# Editing a minibinder against a Luteipulveratus PsbP C-terminal domain-containing protein

An arginine stands out in a loop of this target, a long, charged side chain among small neighbours such as glycine and alanine. The target is a PsbP C-terminal domain-containing protein from Luteipulveratus, possibly just one domain of it, and the binder is a 92-residue minibinder. All structures and binding outcomes here come from computation, not measurement.

Target sequence: MRRTATAGPLIVLAALALSACSDSGPGVVSGPSAPASTSAPAGGATITGTGYSYSGPTGWTDAKDKVTGQSTAKVDTIMTNTSDRDGFADNVNVIRQTGAGRVTLAAVEAASATQLKSAGASNVQVLPRTQVDGTESSHVTADAKTGPTPYLVEQLYILRDGTSYTVTFSFSKTSTQQARNTAISAVTSSWKWS

Starting binder: MKGIDELTEKQLEVFRKGFVFLQFGVPEEKLEEAFKKYLDFEEDDIKKALKVLDENVDEENFDKISKYIFGDLSDEKVDEIYKKAFEVLSKL

In silico complex, binder last:
């Protein structure tokens, strides 16, 4: 009997982030989901993952049931913006991977450009680290594509108790920096370890 | 752990890097190629270590294996292992 083909990636831009915009239900939308807020409290639905919970921006909903494919089997949680605008649904997903007790944020940051490029991204930038419910998180941004459609990726890498949590936001190219920051803040400010 | 304790130091180095490759999503069928092309190990050491890796590692014991193979290494040494594996990943 053969076990699964891979143990699963620790740092993943994955087909999941690249495919989310085109596989949404009818009326796929992208772009700013809400007015900008300076330190956005989460205003949307709350989603519970394995060992954590968070709330998305207003208008974002749990999308786990809409995820298909092999790489999506590794997604612990996913939310999409279901507002009906254009052809890209902004989303966030969380990939959880055990066995990461000896990985450091320094190693992740040193490798991020390489890993994101191998997954098809470009223009990778490592930003200052942030805090997520008392746990330090790296922050990396990149330009990505799904087929011919470009989009923006922002990833948080959180290492806690031997487990990695890769939080990947995918945003329309037409989104403003303020809107992206609002969405990220909604998730990070509402994040709670359980 | 069947066979892990029987690995030579060189074979354990292969095992550790192969484990990191699996963590980073390298398909199992590409592991031997990664070592032969980009890392300076003897072919017999590669084959032995990767066989033991395949026999012992799956998603259900990932935490246990990680603790077993890295537990006694300094943080600096573990960091070096991850950084080298990341460098090779960029070439696959």
């Amino acid at each position: 009997m053969r076990r699964t083909a891979t143990a699963g990636p620790l740092i993943v831009l994955a087909a999941l982030a690249l495919s989310a915009c085109s596989d949404s239900g009818p009326g796929v939308v992208s772009g700013p989901s809400a007015p900008a807020s300076t330190s956005a409290p989460a205003g949307g639905a709350t989603i519970t993952g394995t060992g954590y919970s968070y709330s998305g921006p207003t208008g974002w909903t749990d999308a786990k049931d809409k995820v298909t494919g092999q790489s999506t089997a590794k997604v612990d949680t996913i939310m999409t913006n279901t507002s009906d605008r254009d052809g890209f649904a902004d989303n966030v997903n969380v990939i959880r991977q055990t066995g990461a007790g000896r990985v450091t944020l320094a190693a992740v940051e040193a490798a991020s450009a390489t890993q994101l490029k191998s997954a098809g991204a470009s223009n990778v930038q490592v930003l200052p680290r942030t805090q997520v419910d008392g746990t330090e998180s790296s922050h990396v941004t990149a330009d990505a594509k799904t087929g011919p459609t470009p989009y923006l990726v922002e990833q948080l890498y959180i290492l806690r108790d031997g487990t990695s949590y890769t939080v990947t936001f995918s945003f329309s190219k037409t989104s403003t920096q303020q809107a992206r920051n609002t969405a990220i803040s909604a998730v990070t400010s509402s994040w709670k370890w359980s | 752990m069947k066979g892990i304790d029987e690995l030579t130091e060189k074979q354990l180095e292969v095992f550790r890097k192969g484990f990191v490759f699996l963590q980073f999503g390298v398909p199992e069928e590409k592991l031997e190629e990664a070592f032969k092309k980009y890392l300076d190990f003897e072919e017999d050491d590669i084959k032995k270590a990767l066989k033991v890796l395949d026999e012992n590692v799956d998603e259900e014991n990932f935490d246990k294996i990680s603790k077993y193979i890295f537990g006694d290494l300094s943080d600096e040494k573990v960091d070096e292992i991850y950084k080298k594996a990341f460098e090779v990943l960029s070439k696959l």

That arginine is target R102. Each step edits the binder and is compared with the incumbent, the best design up to that point.

## Step 1: S66T/F86L

S66 sits in binder helix 4 and F86 in helix 5. Neither has contacts to report, since the starting design cannot be placed reliably on the target.

The edited design is predicted to bind better and becomes the incumbent. T66 hydrogen-bonds to the backbone of target G99 and rests against it, while L86 lies against target A107. Threonine keeps a hydroxyl and adds a methyl, and leucine may fit the target helix more easily than a ring, but either edit could be responsible.

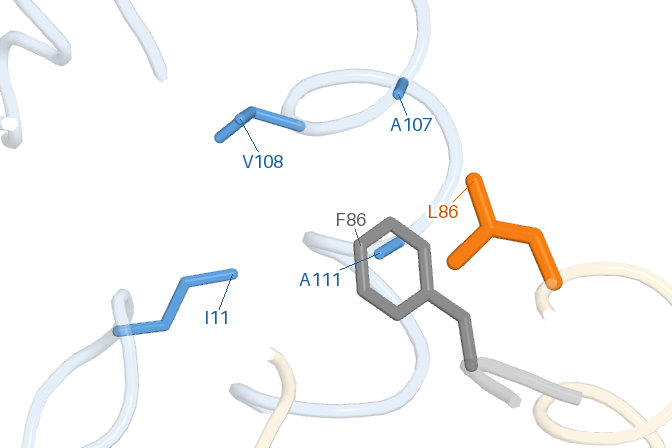
F86L beside target I11, A107, V108 and A111, with the old side chain in gray, the new one in orange and target residues in blue. Here and below, any dashes link polar atoms that lie close in one sampled model; the text counts only contacts that most of the models share.

## Step 2: D58H/L89I

D58, in a binder loop, grazes target R2 and T4. L89, in helix 5, brushes target A111 and T114.

Predicted binding improves, and both edits are kept. H58 makes no lasting contact and I89 only skims target T114. Elsewhere, binder E59 settles against target T6, while binder F24 leaves target A107. These contacts offer no clear reason for the gain.

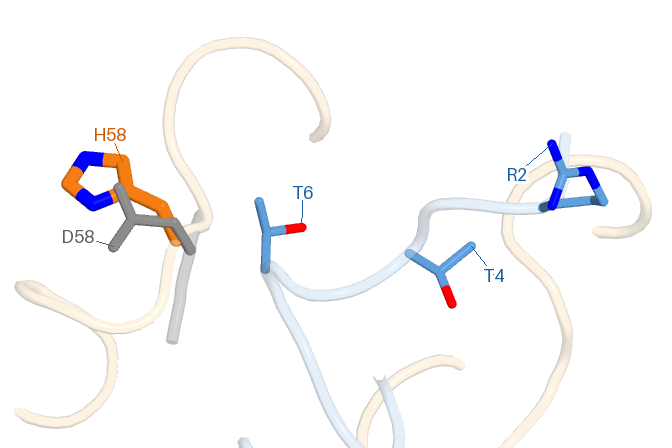
D58H with target R2, T4 and T6.

## Step 3: E28Q/F62L

E28, in helix 2, lightly touches target R3 and T4. F62, in helix 4, lies against target A7 and G99.

This pair is predicted to bind far better and takes over as incumbent. L62 keeps target A7 and exchanges G99 for T98, while Q28 has no stable partner and binder E59 leaves target T6. Leucine may fit between the target's N-terminal stretch and the strand carrying T98 better than a rigid ring does.

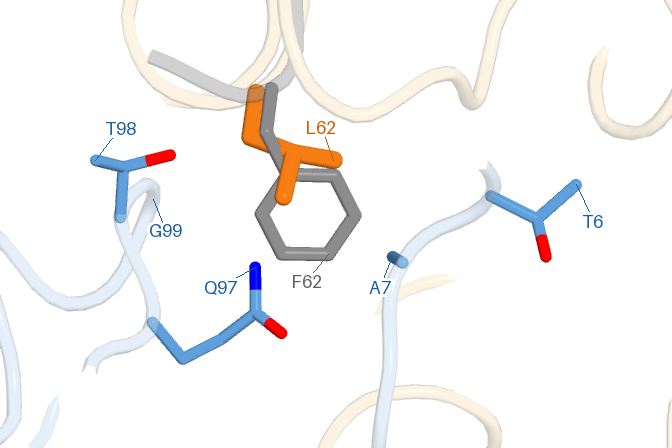
F62L with target T6, A7, Q97, T98 and G99.

## Step 4: L62S/Y82Q

L62 rests against target A7 and T98, and Y82, in helix 5, against target R102 and V103.

The variant is predicted to bind worse, so the incumbent stays. S62 hydrogen-bonds to target T98 and to the backbone of T98 and G99, and Q82 to the backbone of target R102. Binder E59 and L86 also gain contacts, with target T98 and A111 respectively. The new hydrogen bonds apparently fail to repay the lost nonpolar packing, perhaps because polar groups must shed water to form them.

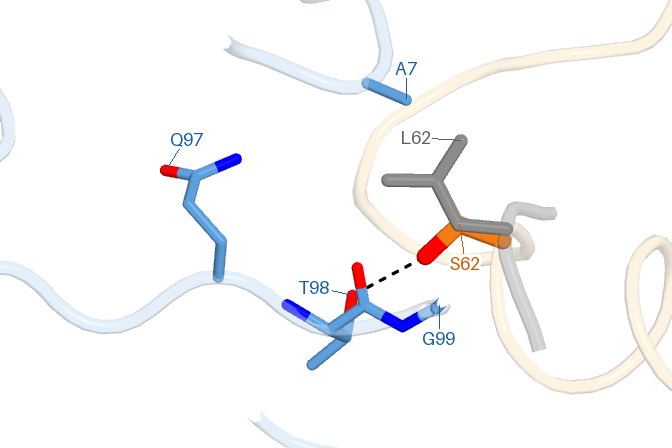
L62S with target A7, Q97, T98 and G99.

## Step 5: Q28E

Q28 has no persistent contact with the target, and this edit restores the starting glutamate.

The reversion is predicted to bind better and is carried forward. E28 merely grazes target T6, so direct contact explains little; attraction to the arginines at the target's N-terminus is one possibility. The new incumbent differs from the step 2 design only by F62L, which assigns the gain of step 3 to that leucine.

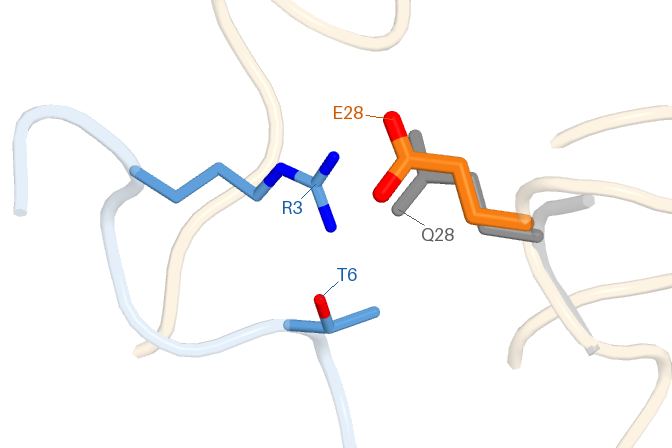
Q28E with target R3 and T6.

## Step 6: E28I/L73Q

E28 brushes target T6. L73, in the loop after helix 4, hydrogen-bonds through its backbone to target R102.

With these edits the design is predicted to bind far worse, and both are dropped. The pose shifts, and neither new residue holds a contact. Binder Q23 loses its backbone bond to target L10, binder F24 leaves target V108, and binder E59 loses a salt bridge to target K74. Glutamine has the same backbone as leucine, so the L73 side chain may help shape the loop, although the lost charge at 28 could also matter.

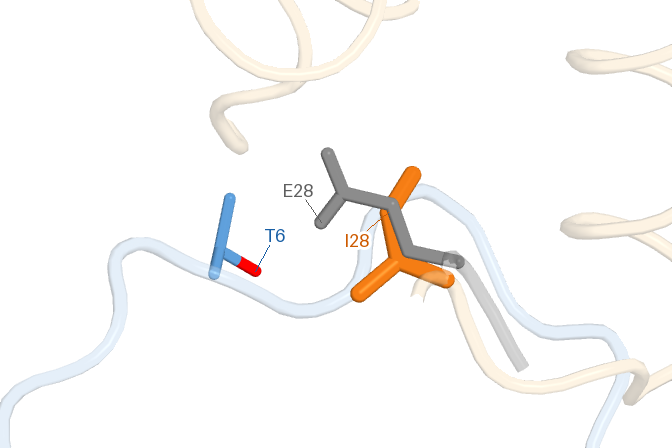
E28I with target T6.

## Step 7: Q23S/L39K

Q23, in helix 1, forms a backbone-to-backbone hydrogen bond with target L10, and its side chain bonds to the backbone of target G99. L39, in a loop, has no regular target partner.

The result is predicted to bind far worse and is set aside. S23 only skims target G8, P9 and L10, and K39 makes no lasting contact. Binder D79 gains a hydrogen bond to target T104, but binder F24 and Y82 lose their packing with target V108 and R102 respectively. Serine is probably too short to reach G99, though L39K may contribute.

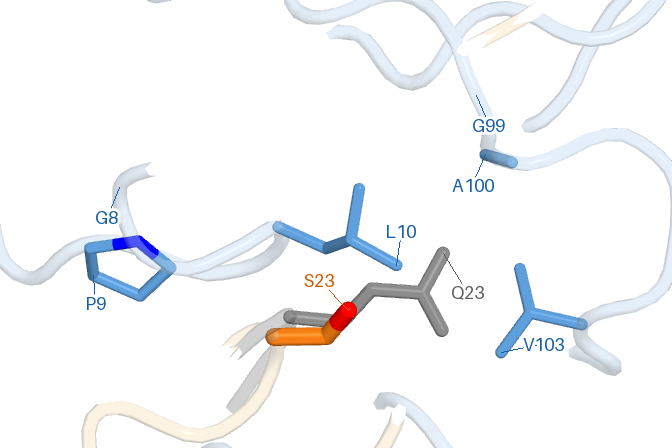
Q23S with target G8, P9, L10, G99, A100 and V103.

## Step 8: L22Y/E28L

L22, in helix 1, lightly touches target A7, G8 and P9, and E28 grazes target T6.

Predicted binding is far worse, leaving the incumbent in place. Y22 lies against target A7 and G8 and forms a backbone bond with G8, while L28 still grazes T6. Binder E59 trades its salt bridge to target K74 for a backbone bond to T98, and binder L62 leaves target A7. The tyrosine may draw the N-terminal stretch away from useful partners, but the glutamate at 28 is also gone.

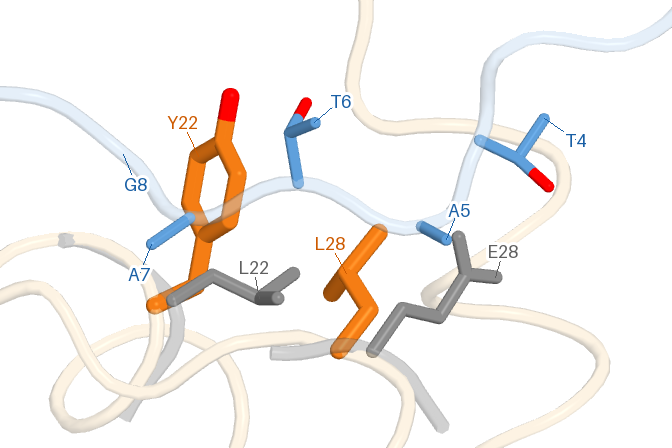
L22Y/E28L with target T4, A5, T6, A7 and G8.

## Step 9: F19H/L62D

F19, in helix 1, just reaches target G99, while L62 sits against target A7 and T98.

This design is predicted to bind far worse and is discarded. H19 stays marginal, and D62 retains T98 but loses A7. A carboxylate is probably costly to bury here, and F19H could separately loosen the binder's own packing.

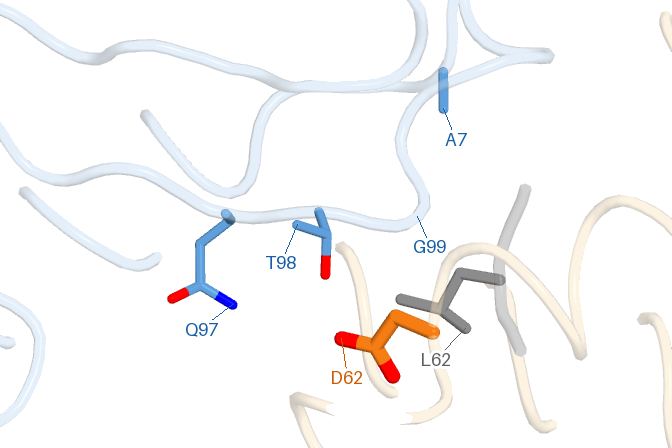
L62D with target A7, Q97, T98 and G99.

## Step 10: V78A

V78, in helix 5, leans on target R102.

The alanine variant is predicted to bind worse, so valine stays. A78 still meets R102, but a lone methyl presumably covers less of the arginine. Despite its charged tip, arginine has a nonpolar stem that can benefit from packing.

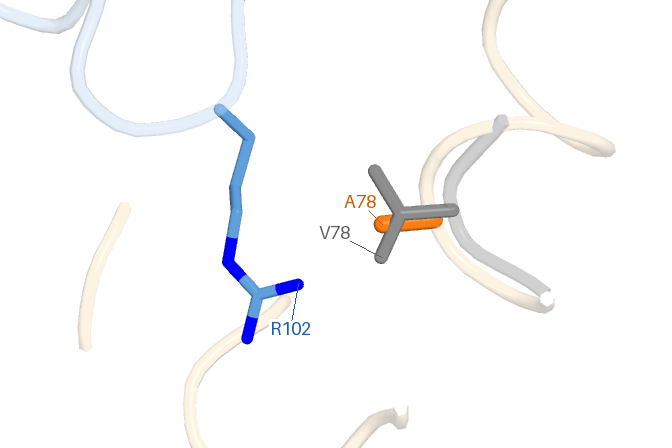
V78A with target R102.

## Step 11: L62V

L62 contacts target A7 and T98, and the edit shortens it while keeping it nonpolar.

Valine is predicted to bind far worse and is not kept. V62 touches target A7, T98 and G99, so the contacts alone do not explain the drop. Its shorter, beta-branched side chain may fill the space poorly, and it is less favorable in a helix than leucine.

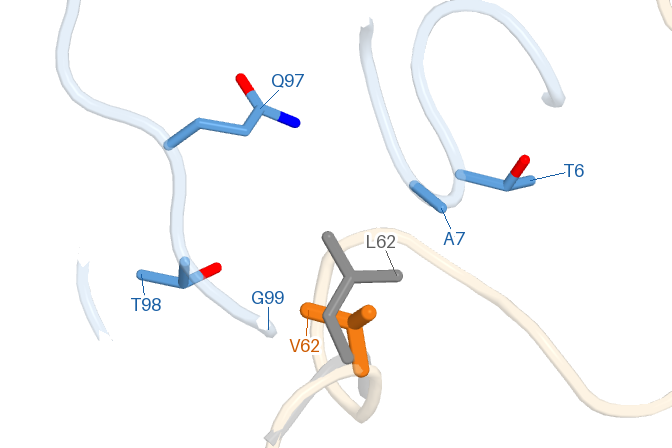
L62V with target T6, A7, Q97, T98 and G99.

## Step 12: E59N/I89T

E59, in helix 4, forms a salt bridge with target K74, a hydrogen bond to Q97 and a backbone-to-backbone bond with A5. I89 skims target T114 and Q115.

The pair is predicted to bind far worse, and the incumbent holds. N59 keeps no stable contact, while T89 still brushes T114. Binder F24 also leaves target L10, and binder L73 loses its bond to target R102. Asparagine lacks glutamate's charge and reach, a likely cause, though I89T is not tested alone.

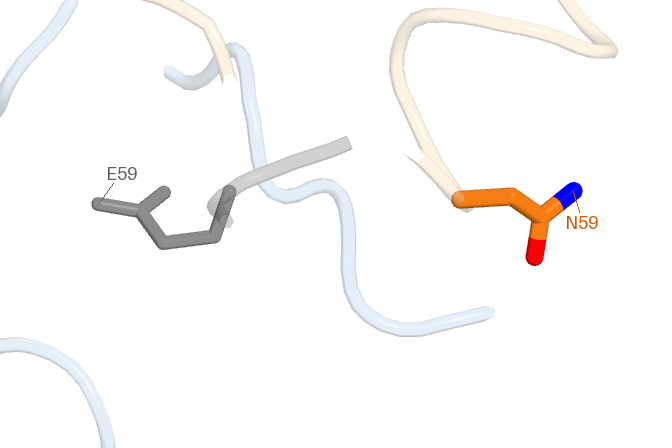
E59N, with the old binder laid onto the new pose and no target residue close enough to draw.

## Step 13: L22A/F24W

L22 grazes target A7, G8 and P9. F24, also in helix 1, nestles among target L10, A107, V108 and A111, and its backbone hydrogen-bonds to target Q115.

These edits are predicted to make binding far worse and are left behind. A22 skims A7 and G8. W24 lies against L10, V103 and Q115, giving up the contacts with A107, V108 and A111. Tryptophan may be too large for phenylalanine's seat on the target helix, although trimming L22 could add to the loss.

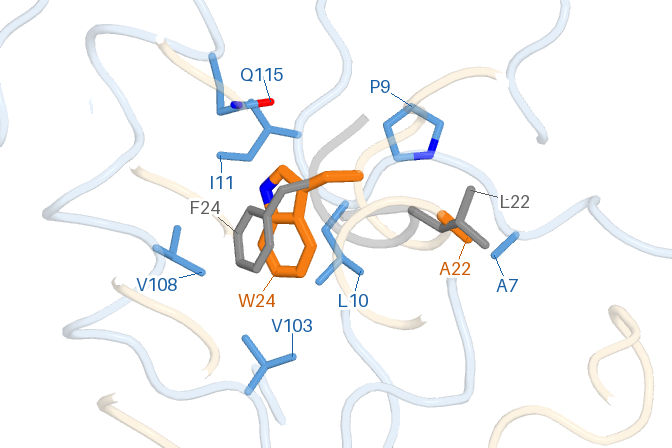
L22A/F24W with target A7, P9, L10, I11, V103, V108 and Q115.

## Step 14: Q23L/E59R

Q23 bonds to target L10 and G99, and E59 to target A5, K74 and Q97.

The variant is predicted to bind far worse and is not adopted. Both positions keep their backbone bonds, L23 adds packing with L10, and binder T66 now meets target R102. However, the side-chain bonds to G99, K74 and Q97 disappear. Leucine has no polar group to offer G99, and arginine puts a positive charge near K74, so both edits plausibly hurt.

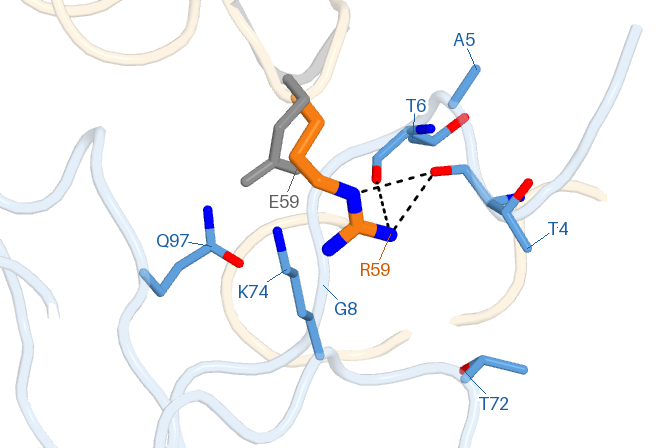
E59R with target T4, A5, T6, G8, T72, K74 and Q97.

## Step 15: L22Q/D75E

L22 brushes target A7, G8 and P9. D75, in helix 5, forms a salt bridge with target R102.

Binding is predicted to be worse, and neither edit is retained. Q22 just reaches P9 and E75 only grazes R102. Binder L62 gains contact with target Q97, but binder L73 loses its bond to R102. Glutamate's extra carbon may misplace the charge, though L22Q could share the cost.

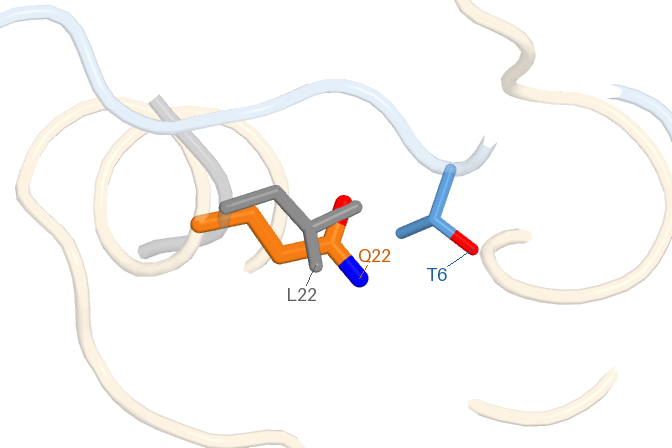
L22Q with target T6.

## Step 16: L62Y/F70Y

L62 rests against target A7 and T98. F70, in helix 4, lies along target R102 and bonds to it through the binder's backbone.

The double tyrosine is predicted to bind far worse, so the incumbent remains. Y70 preserves the R102 contacts, whereas Y62 leaves T98, bonds to the backbone of A7 and meets G8. Binder Y82 gains a bond to the backbone of target R102, and binder L86 reaches target A110. A poorly fitting ring at 62 would agree with step 3, but the added hydroxyl at 70 cannot be excluded.

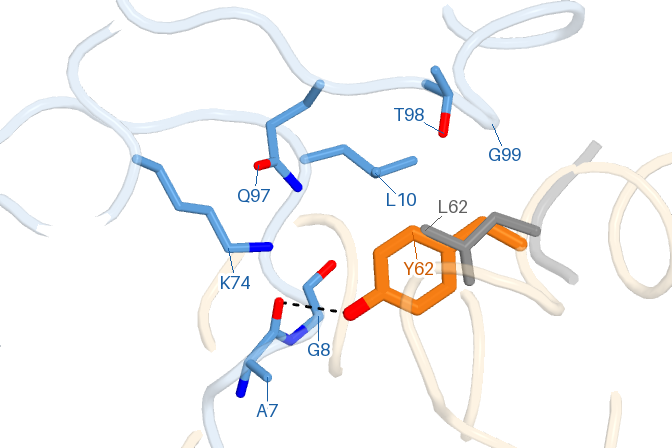
L62Y with target A7, G8, L10, K74, Q97, T98 and G99.

## Step 17: L86M

L86 sits against A107 and A111 on the target helix.

Methionine is predicted to bind worse, and leucine stays. M86 keeps A111 but loses A107. Leucine's forked tip probably covers these small alanines better than a flexible, unbranched chain.

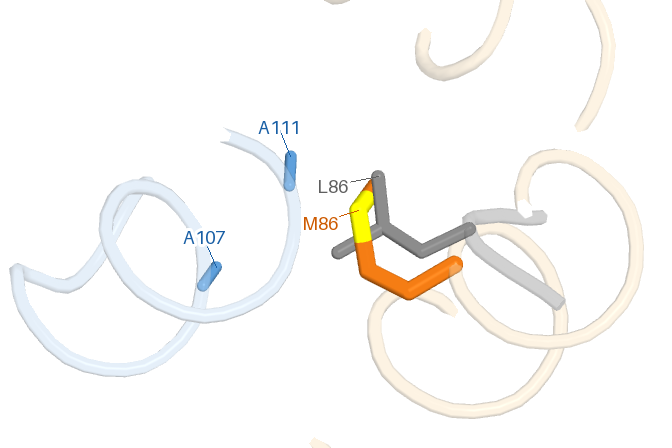
L86M with target A107 and A111.

## Step 18: T66W/V78D

T66 hydrogen-bonds to the backbone of target G99, and V78 leans on target R102.

The design is predicted to bind far worse and is dropped. It can no longer be positioned reliably, so no new contacts can be assigned. Tryptophan may crowd the G99 loop, while aspartate removes nonpolar cover from R102; their effects cannot be separated.

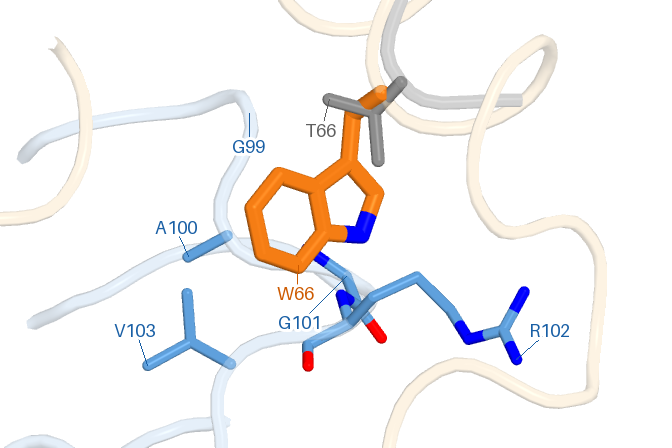
T66W, with the variant laid onto the earlier design's pose beside target G99, A100, G101, R102 and V103.

## The final design and what the target wants

The best design is the incumbent from step 5, carrying D58H/F62L/S66T/F86L/L89I. It is predicted to bind far better than the start, with a confidently modelled interface.

Final binder: MKGIDELTEKQLEVFRKGFVFLQFGVPEEKLEEAFKKYLDFEEDDIKKALKVLDENVHEENLDKITKYIFGDLSDEKVDEIYKKALEVISKL

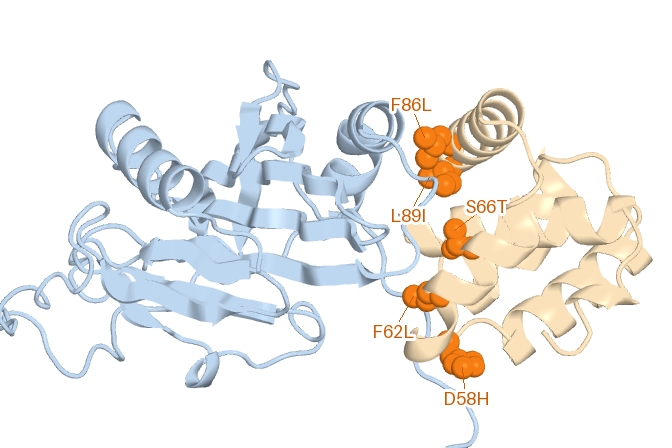
The whole final complex, with the target in pale blue, the binder in pale orange and side chains that differ from the start as orange spheres.

Around target R102, the predictions favor nonpolar cover from binder F70, V78 and Y82, backbone bonds from F70 and L73, and a short acidic side chain at 75. The backbone of target G99 takes hydrogen bonds from the polar side chains of binder Q23, D63 and T66. Binder E59 supplies a long acidic side chain for target K74 and Q97, while the backbones of binder positions 59 and 23 hold target A5 and L10.

At the nonpolar contacts, the predictions favor particular shapes: leucine at 62 against target A7 and T98, leucine at 86 against target A107 and A111, and phenylalanine at 24 between target L10 and the helix. Glutamate is preferred to glutamine at 28, despite little direct contact.

Single-edit comparisons argue against phenylalanine or valine at 62, alanine at 78 and methionine at 86. Paired edits suggest, less firmly, avoiding polar residues at 62, tryptophan at 24 or 66, and the loss of Q23, E59, L73 or D75. Against this target, new contacts that displace existing ones often come with weaker predicted binding.